# Designing a minibinder against a WYL domain-containing protein

The target was a WYL domain-containing protein from Pseudomonadota.

Target sequence: MPTKILLEAIARKNCIEAVYNRSAVKLAPHILYTRHGEIYLDAVTMAREGKPPREVKIGSFKVTGLSEVALAPDGFRTQPVFEPEAERYAGVTLFAIEP

Starting binder sequence: MDVFELFFAYQLRRLRRVPESASEEELERALENLFRNNPEFVASVGDPPSPEELARFRRDAYRIFRRLLRRRRRRRAA

This is the structural model for those sequences.
């Protein structure tokens, strides 16, 4: 079920809320892709346990590790730290944010 | 628009080897290759999906691809 929510969030540029490694996170999802037979989401963390991050970074989240995934009302803009041409996405992109 | 329609439209735009004049069989083959090459994605459309849910998803995907192809042809003709 989280796949549909993640696709919607990327398409609409909405944040998501989820639990990852037993921590509540709010993410700005940018791209879904595969890595060695697993689906990954690269997203910018907007909050962890309700606190904003010290710095803006793109992180990799194994989709099977995301639980309680829900669309957040918050929108976001494509973050400059996202490099759509990075080699890790070449040939394995499932769905990516578009300008 | 349904979120899966957005996903399949995205995928169709990225299929370099599917020309505007592609036959229905060529599109179906491209869709089957997409599913075959992304088994993790197909598995993730449910919790996990039943065989019946997978069959419905595949039928819906084929229907969406056919619709998008018809729209592409109409734009070209206009």
């Amino acid at each position: 079920m989280p796949t549909k929510i993640l696709l919607e969030a990327i398409a609409r540029k909405n944040c998501i809320e989820a639990v990852y490694n037993r921590s509540a996170v709010k993410l700005a999802p940018h791209i879904l892709y595969t890595r060695h037979g697993e689906i990954y989401l690269d997203a910018v963390t907007m909050a962890r346990e309700g606190k904003p991050p010290r710095e803006v970074k793109i992180g990799s989240f194994k989709v099977t590790g995301l639980s309680e995934v829900a669309l957040a009302p918050d929108g976001f803009r494509t973050q400059p730290v996202f490099e759509p041409e990075a080699e890790r996405y070449a040939g394995v992109t499932l769905f990516a944010i578009e300008p | 628009m349904d979120v899966f329609e957005l996903f399949f439209a995205y995928q169709l735009r990225r299929l370099r080897r599917v020309p505007e004049s592609a036959s229905e069989e060529e599109l179906e083959r491209a869709l089957e290759n997409l599913f075959r090459n992304n088994p993790e994605f197909v598995a993730s459309v449910g919790d996990p999906p039943s065989p019946e849910e997978l069959a419905r998803f595949r039928r819906d995907a084929y229907r969406i691809f056919r619709r998008l192809l018809r729209r592409r042809r109409r734009r070209r003709a206009a």

All structures and binding effects described here, however plausible, were computed rather than measured.

## Leucine in place of Tyr10, histidine in place of Arg14

In the binder's first helix, Tyr10 lay against target Phe95, Ala96 and Glu98, while Arg14 grazed target Thr93. With both changes, predicted association deteriorated relative to the starting design, which remained the reference. The mutant had no reliable placement, and neither change could be blamed alone.

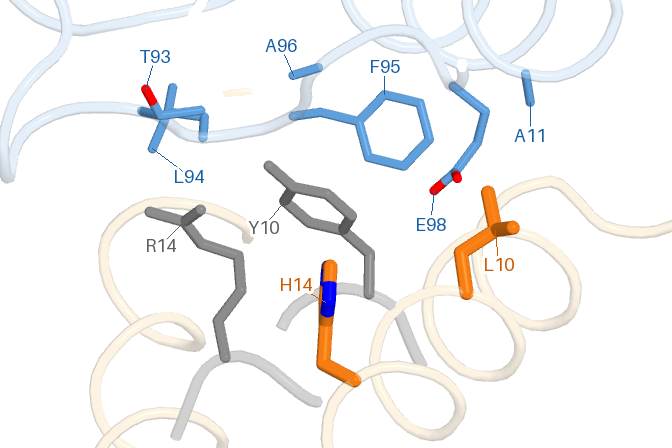
Leucine in place of Tyr10 and histidine in place of Arg14 near target Thr93 and Phe95, with old side chains gray, new ones orange and target residues blue. Here and below, any dashes link polar atoms that lie close in one sampled model; the discussion ignores those that don't recur across predictions.

## Leucine in place of Phe7

Binder Phe7, in the first helix, rested on target Leu7 and Phe95. Predicted affinity went sharply up with leucine, and this mutant became the reference. The leucine only brushed target Leu94 and Phe95, but binder Tyr10 gained a hydrogen bond to the target's Ala96 backbone, and binder Arg17 a salt bridge to target Glu98. The helix may have settled more favorably.

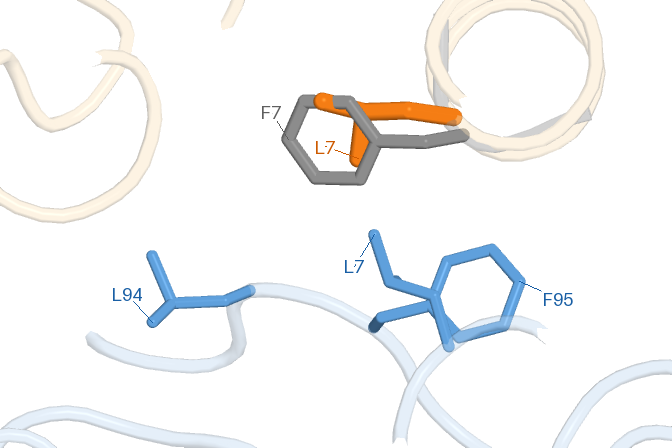
Leucine in place of binder Phe7, with target Leu7, Leu94 and Phe95.

## Tryptophan in place of Tyr10

Binder Tyr10 covered target Phe95, Ala96 and Glu98 and bonded to the Ala96 backbone. Swapping in tryptophan left predicted binding about equal and the reference unchanged. The larger ring kept those contacts and added target Thr93 and Leu94, perhaps offset by contacts lost at binder Gln11 and Arg14.

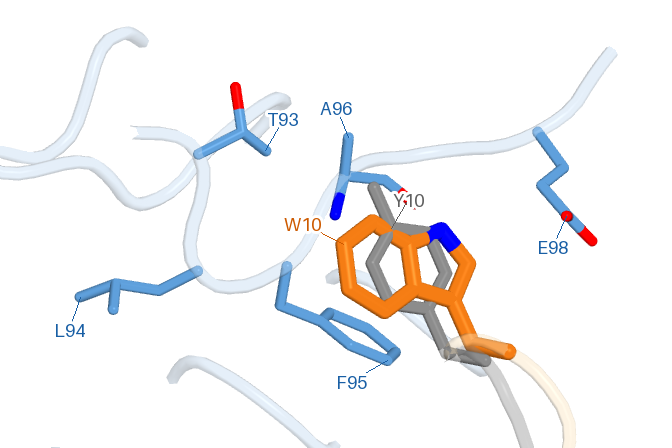
Tryptophan in place of Tyr10, with target Thr93 through Ala96 and Glu98.

## Asparagine in place of Leu7

Binder Leu7 made only glancing contact with target Leu94 and Phe95. With asparagine, modelled association improved, and the change was carried forward. The new residue hydrogen-bonded to the target's Leu94 backbone, and binder Gln11 gained a bond to that of Thr93. An amide probably suited the exposed backbone of this strand.

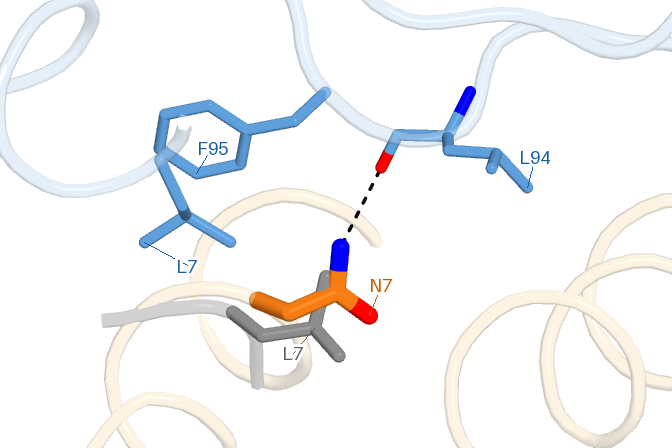
Asparagine in place of binder Leu7, with target Leu7, Leu94 and Phe95.

## Lysine in place of Phe41

Phe41, in the binder's second helix, sat against Thr3 and Leu7 of a target helix. Predicted affinity dropped steeply with lysine, and the reference stood. The binder adopted a different pose, with the lysine against target Val92. A charged, flexible chain was probably a poor substitute for a ring on this largely nonpolar patch.

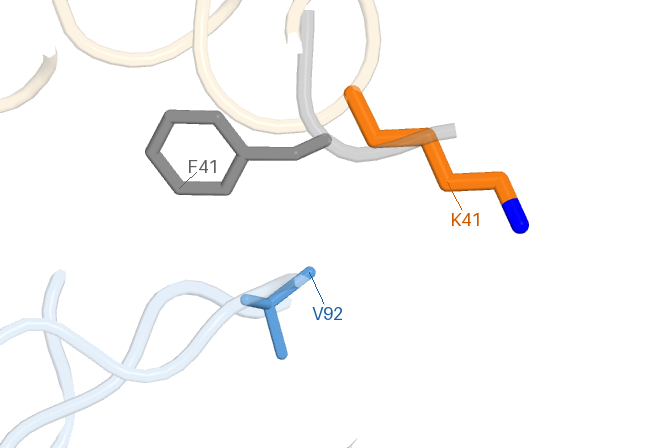
Lysine in place of Phe41 near target Val92, with the old binder laid onto the new pose.

## Glutamate in place of Leu6

Leu6, in the binder's first helix, touched target Leu7 and Ala11. Swapping in glutamate gave a far weaker predicted binder, which was set aside. The glutamate scarcely reached target Phe95, and binder Tyr10 and Asn37 lost contact with target Leu94. Placing a charge beside nonpolar side chains was likely costly.

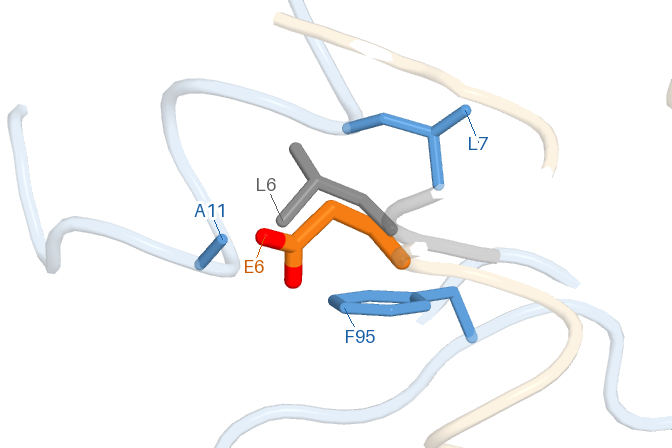
Glutamate in place of Leu6, with target Leu7, Ala11 and Phe95.

## Methionine in place of Gln11, asparagine in place of Arg14

In the first helix, binder Gln11 hydrogen-bonded to the target backbone at Thr93 and Leu94, and binder Arg14 did so at Thr93. With both changes, predicted association deteriorated, and neither was kept. Neither new residue held a steady contact, and binder Arg17 lost its salt bridge. The missing polar bonds plausibly explained the decline, though the changes were not separated.

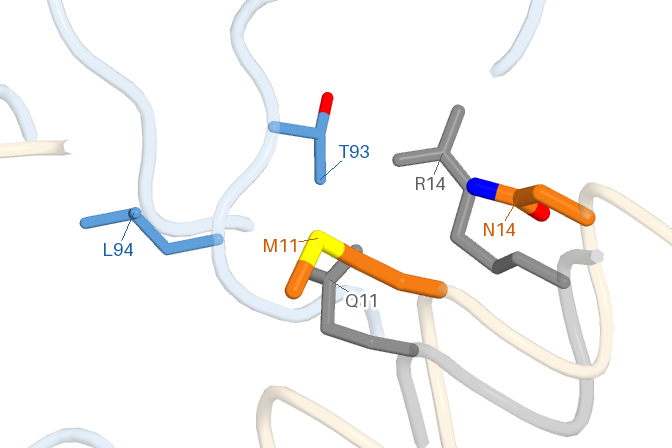
Methionine in place of Gln11 and asparagine in place of Arg14, with target Thr93 and Leu94.

## Asparagine in place of both Met1 and Glu40

The binder's terminal Met1 touched target Glu8, and its second-helix Glu40 touched target Thr34. Computed affinity went far down for this mutant, leaving the reference in place. Neither asparagine engaged the target steadily, and binder Gln11 and Ser44 each lost a hydrogen bond. Either shorter side chain may have lacked the necessary reach.

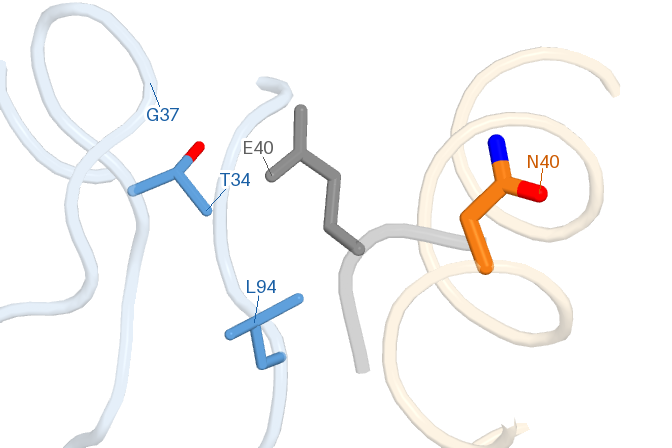
Asparagine in place of Glu40, with target Thr34, Gly37 and Leu94.

## Tryptophan in place of Asn7

Binder Asn7 hydrogen-bonded to the target's Leu94 backbone. Swapping in tryptophan gave about equally good predicted binding, so asparagine stayed. Tryptophan also bonded to that backbone and leaned on Leu94. This suggested that hydrogen bonding mattered more here than size, and that bulk alone had not been phenylalanine's drawback.

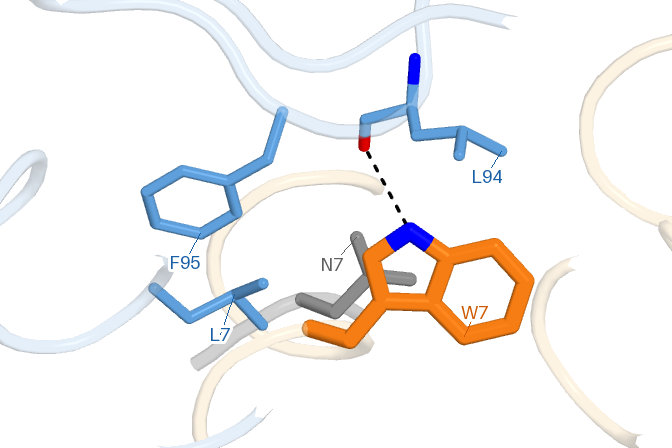
Tryptophan in place of Asn7, with target Leu7, Leu94 and Phe95.

## Tyrosine in place of Phe41

Binder Phe41 rested on target Thr3 and Leu7. With tyrosine, modelled association deteriorated greatly, and the reference was retained. The ring kept both contacts, but binder Ser44 lost a hydrogen bond to target Thr3, as did binder Tyr10 to target Ala96. Accommodating the extra hydroxyl may have nudged the binder out of alignment.

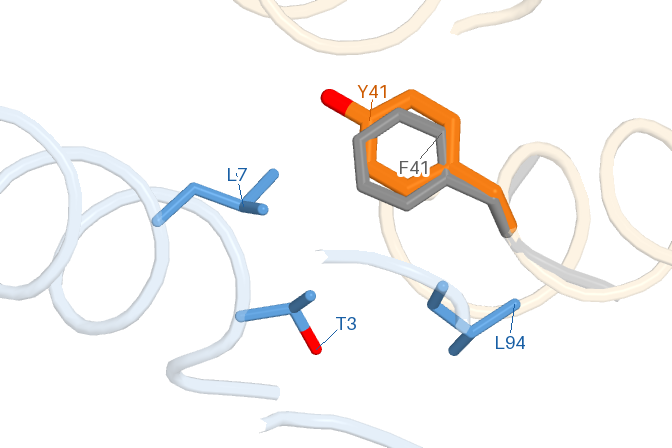
Tyrosine in place of Phe41, with target Thr3, Leu7 and Leu94.

## Glutamine in place of Leu6

Binder Leu6 lay against target Leu7 and Ala11. Predicted affinity fell sharply with glutamine, and the change was dropped. Glutamine only skimmed those residues and target Phe95, while binder Val45 lost contact with target Thr3. Even without a charge, a polar side chain seemed ill-suited to this surface.

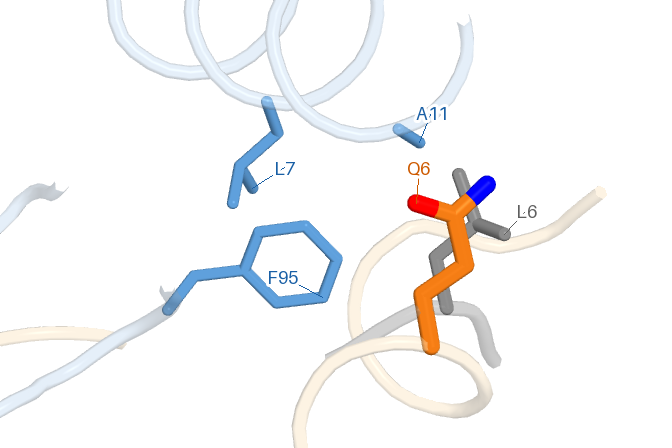
Glutamine in place of Leu6, with target Leu7, Ala11 and Phe95.

## Alanine in place of Leu6, arginine in place of Ser44

Binder Leu6 met target Leu7 and Ala11, while Ser44, in the binder's second helix, touched target Met1 and hydrogen-bonded to target Thr3. Swapping in the pair left predicted binding far weaker, and the reference stood. Alanine just reached target Phe95, and arginine turned to target Ile39 and the Gly37 backbone. Losing the Thr3 bonds was a plausible cause, though neither change was tested alone.

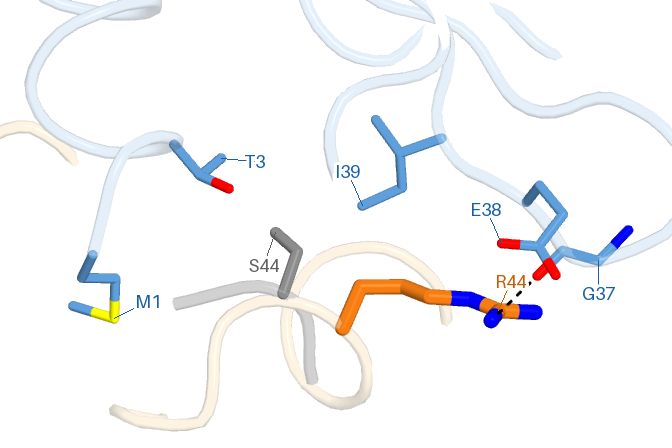
Arginine in place of Ser44, with target Met1, Thr3, Gly37 and Ile39.

## Phenylalanine in place of Tyr10, glutamate in place of Gln11

Binder Tyr10 spanned target Thr93 through Ala96 and Glu98, and both it and binder Gln11 bonded to the target backbone. With these changes, predicted association deteriorated severely, and neither was kept. No dependable pose emerged. Both changes removed side-chain hydrogen-bond donors, which may have left target carbonyls without partners.

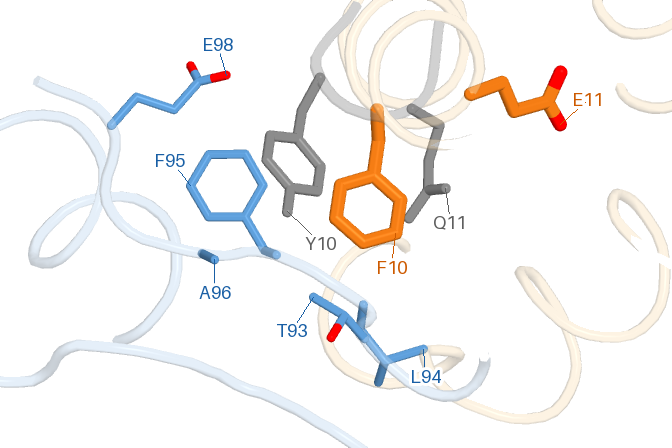
Phenylalanine in place of Tyr10 and glutamate in place of Gln11, laid onto the earlier pose beside target Thr93 through Ala96.

## Alanine in place of Val3, glutamate in place of Asp47

Val3, in the binder's first helix, touched target Lys4 and Leu7, and Asp47, in a binder loop, formed a salt bridge with that lysine. Predicted affinity went up, making this mutant the reference. Alanine kept only faint contact and glutamate had none that persisted. Elsewhere, binder Asn38 and Glu40 gained contacts while Asn37 lost some, a trade that did not clearly explain the gain.

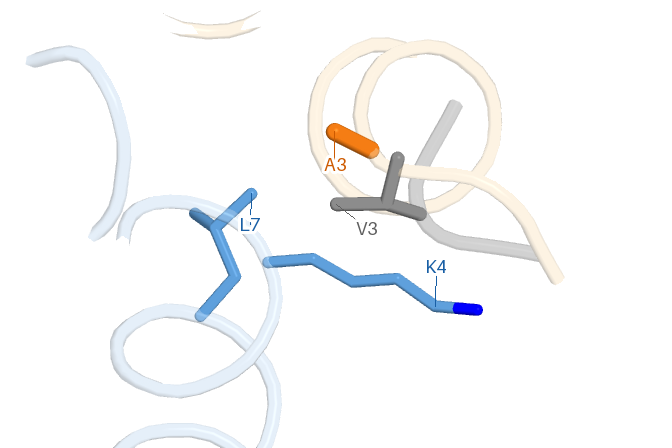
Alanine in place of Val3, with target Lys4 and Leu7.

## Glutamate in place of Tyr10

Binder Tyr10 still covered target Thr93 through Ala96 and Glu98. Swapping in glutamate produced a much weaker predicted binder, so tyrosine stayed. The mutant could not be placed with confidence. It had likely suffered from losing the broad ring and from bringing a negative charge near target Glu98.

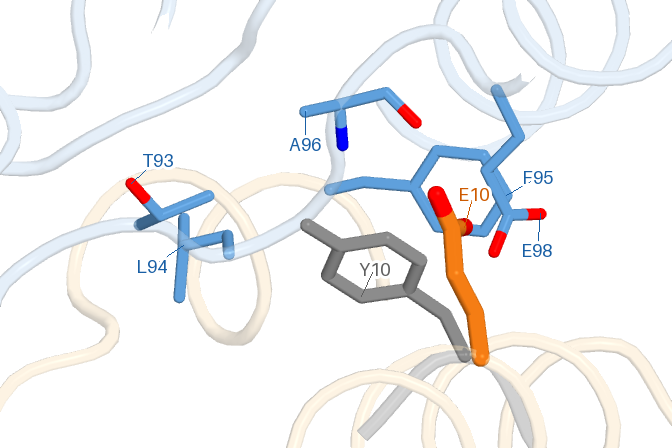
Glutamate in place of Tyr10, laid onto the earlier pose beside target Phe95, Ala96 and Glu98.

## Phenylalanine in place of Tyr10, alanine in place of Leu34

Binder Tyr10 lay along the same target stretch, whereas Leu34, in the binder's second helix, had no lasting target contact. With both changes, computed association deteriorated greatly, and the reference held. Phenylalanine preserved the ring's contacts and alanine stayed off the target, but binder Asn38 and Glu40 lost packing. The missing hydroxyl or looser packing within the binder could have been responsible; the contacts did not settle which.

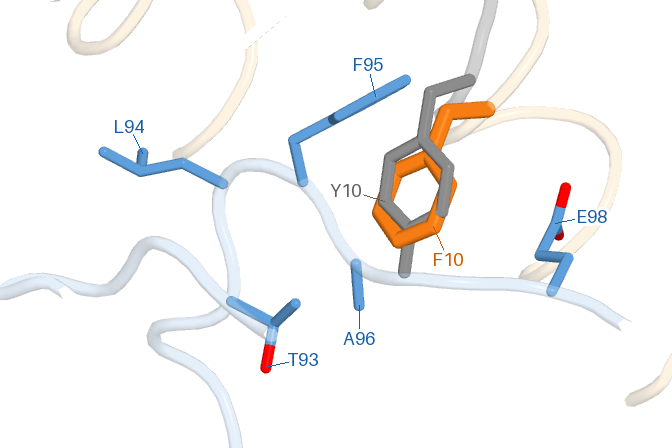
Phenylalanine in place of Tyr10, with target Thr93 through Ala96 and Glu98.

## Alanine in place of Asn38

Asn38, in the binder's second helix, touched target Leu94. Predicted affinity rose with alanine, and the mutant became the reference. Alanine made no stable contact, but binder Asn37 regained its hydrogen bond to the target's Gly91 backbone and its packing against Val92 and Leu94. The smaller residue may have let its neighbor approach this target loop.

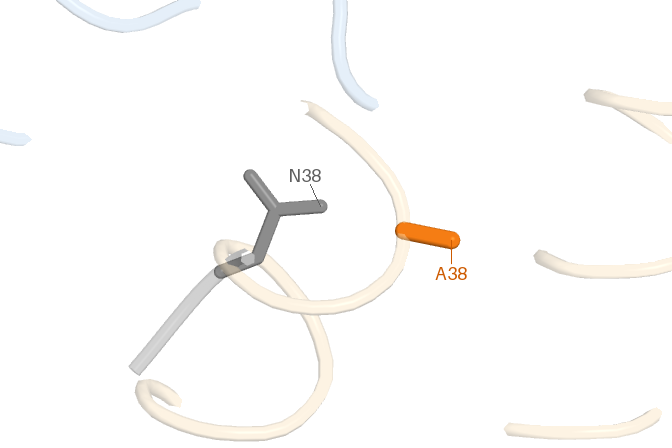
Alanine in place of Asn38, with the old binder laid onto the new pose.

## Valine in place of Ala3, alanine in place of Leu6

Binder Ala3 touched target Lys4, and binder Leu6 touched target Leu7. Swapping in the pair gave a stronger predicted binder, and both changes were carried forward. The restored valine reached target Lys4 and Leu7, while alanine grazed target Leu7 and Phe95. Binder Met1, Asn37 and Glu40 also gained contacts. Redistributing nonpolar bulk may have improved the fit, though neither change could be credited alone.

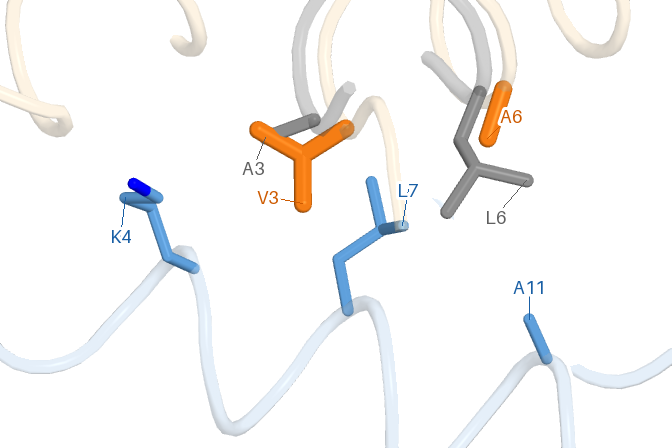
Valine in place of Ala3 and alanine in place of Leu6, with target Lys4, Leu7 and Ala11.

## Tyrosine in place of Arg14

Binder Arg14 leaned on target Thr93. Predicted affinity went far down with tyrosine, and arginine stayed. The pose was too uncertain for contacts to explain the loss, though a rigid ring may have fitted this target loop less readily than a flexible chain.

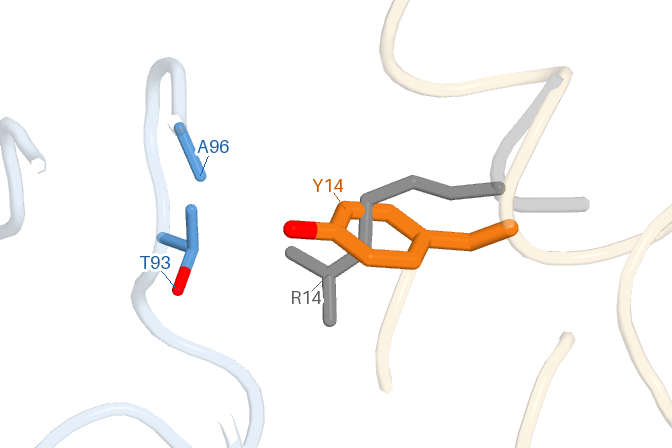
Tyrosine in place of Arg14, with target Thr93 and Ala96.

## The final design and what the predictions favored

The best design carried alanine in place of Leu6, asparagine in place of Phe7, alanine in place of Asn38 and glutamate in place of Asp47. It was predicted to bind far better than the start, with a confidently modelled interface.

Final binder sequence: MDVFEANFAYQLRRLRRVPESASEEELERALENLFRNAPEFVASVGEPPSPEELARFRRDAYRIFRRLLRRRRRRRAA

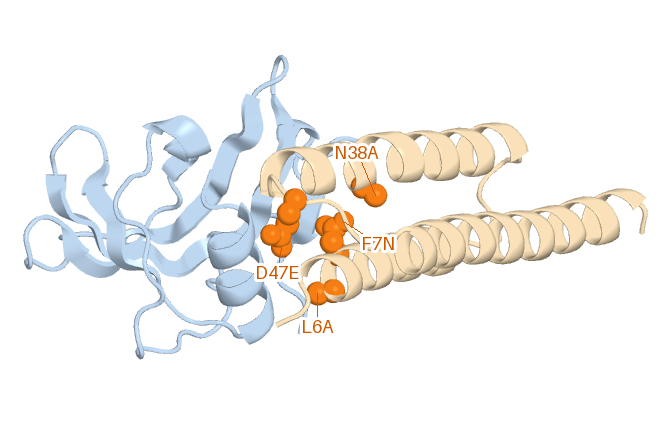
The final complex, with the target pale blue, the binder pale orange and side chains that differ from the start as orange spheres.

Along target Thr93 to Glu98, the predictions favored hydrogen-bonding side chains at binder positions 7 and 11, and tyrosine or tryptophan at 10. Binder Arg14 rested on target Thr93, while binder Arg13 and Arg17 paired with target Glu98. Nearby, alanine at binder position 38 was preferred, with binder Asn37 engaging the target's Gly91 loop.

Against the target helix, the predictions favored binder Phe41 on target Thr3 and Leu7, binder Ser44 bonded to that threonine, and nonpolar residues at binder positions 1, 3 and 6. In the final model, binder Glu47 also paired with target Lys4.

The predictions argued against polar side chains at binder position 6, glutamate at 10, tyrosine at 14, and lysine or even tyrosine at 41. Paired changes that gave up the hydrogen bonds of binder Gln11 or Ser44 also fared poorly, as did those with leucine or phenylalanine at position 10.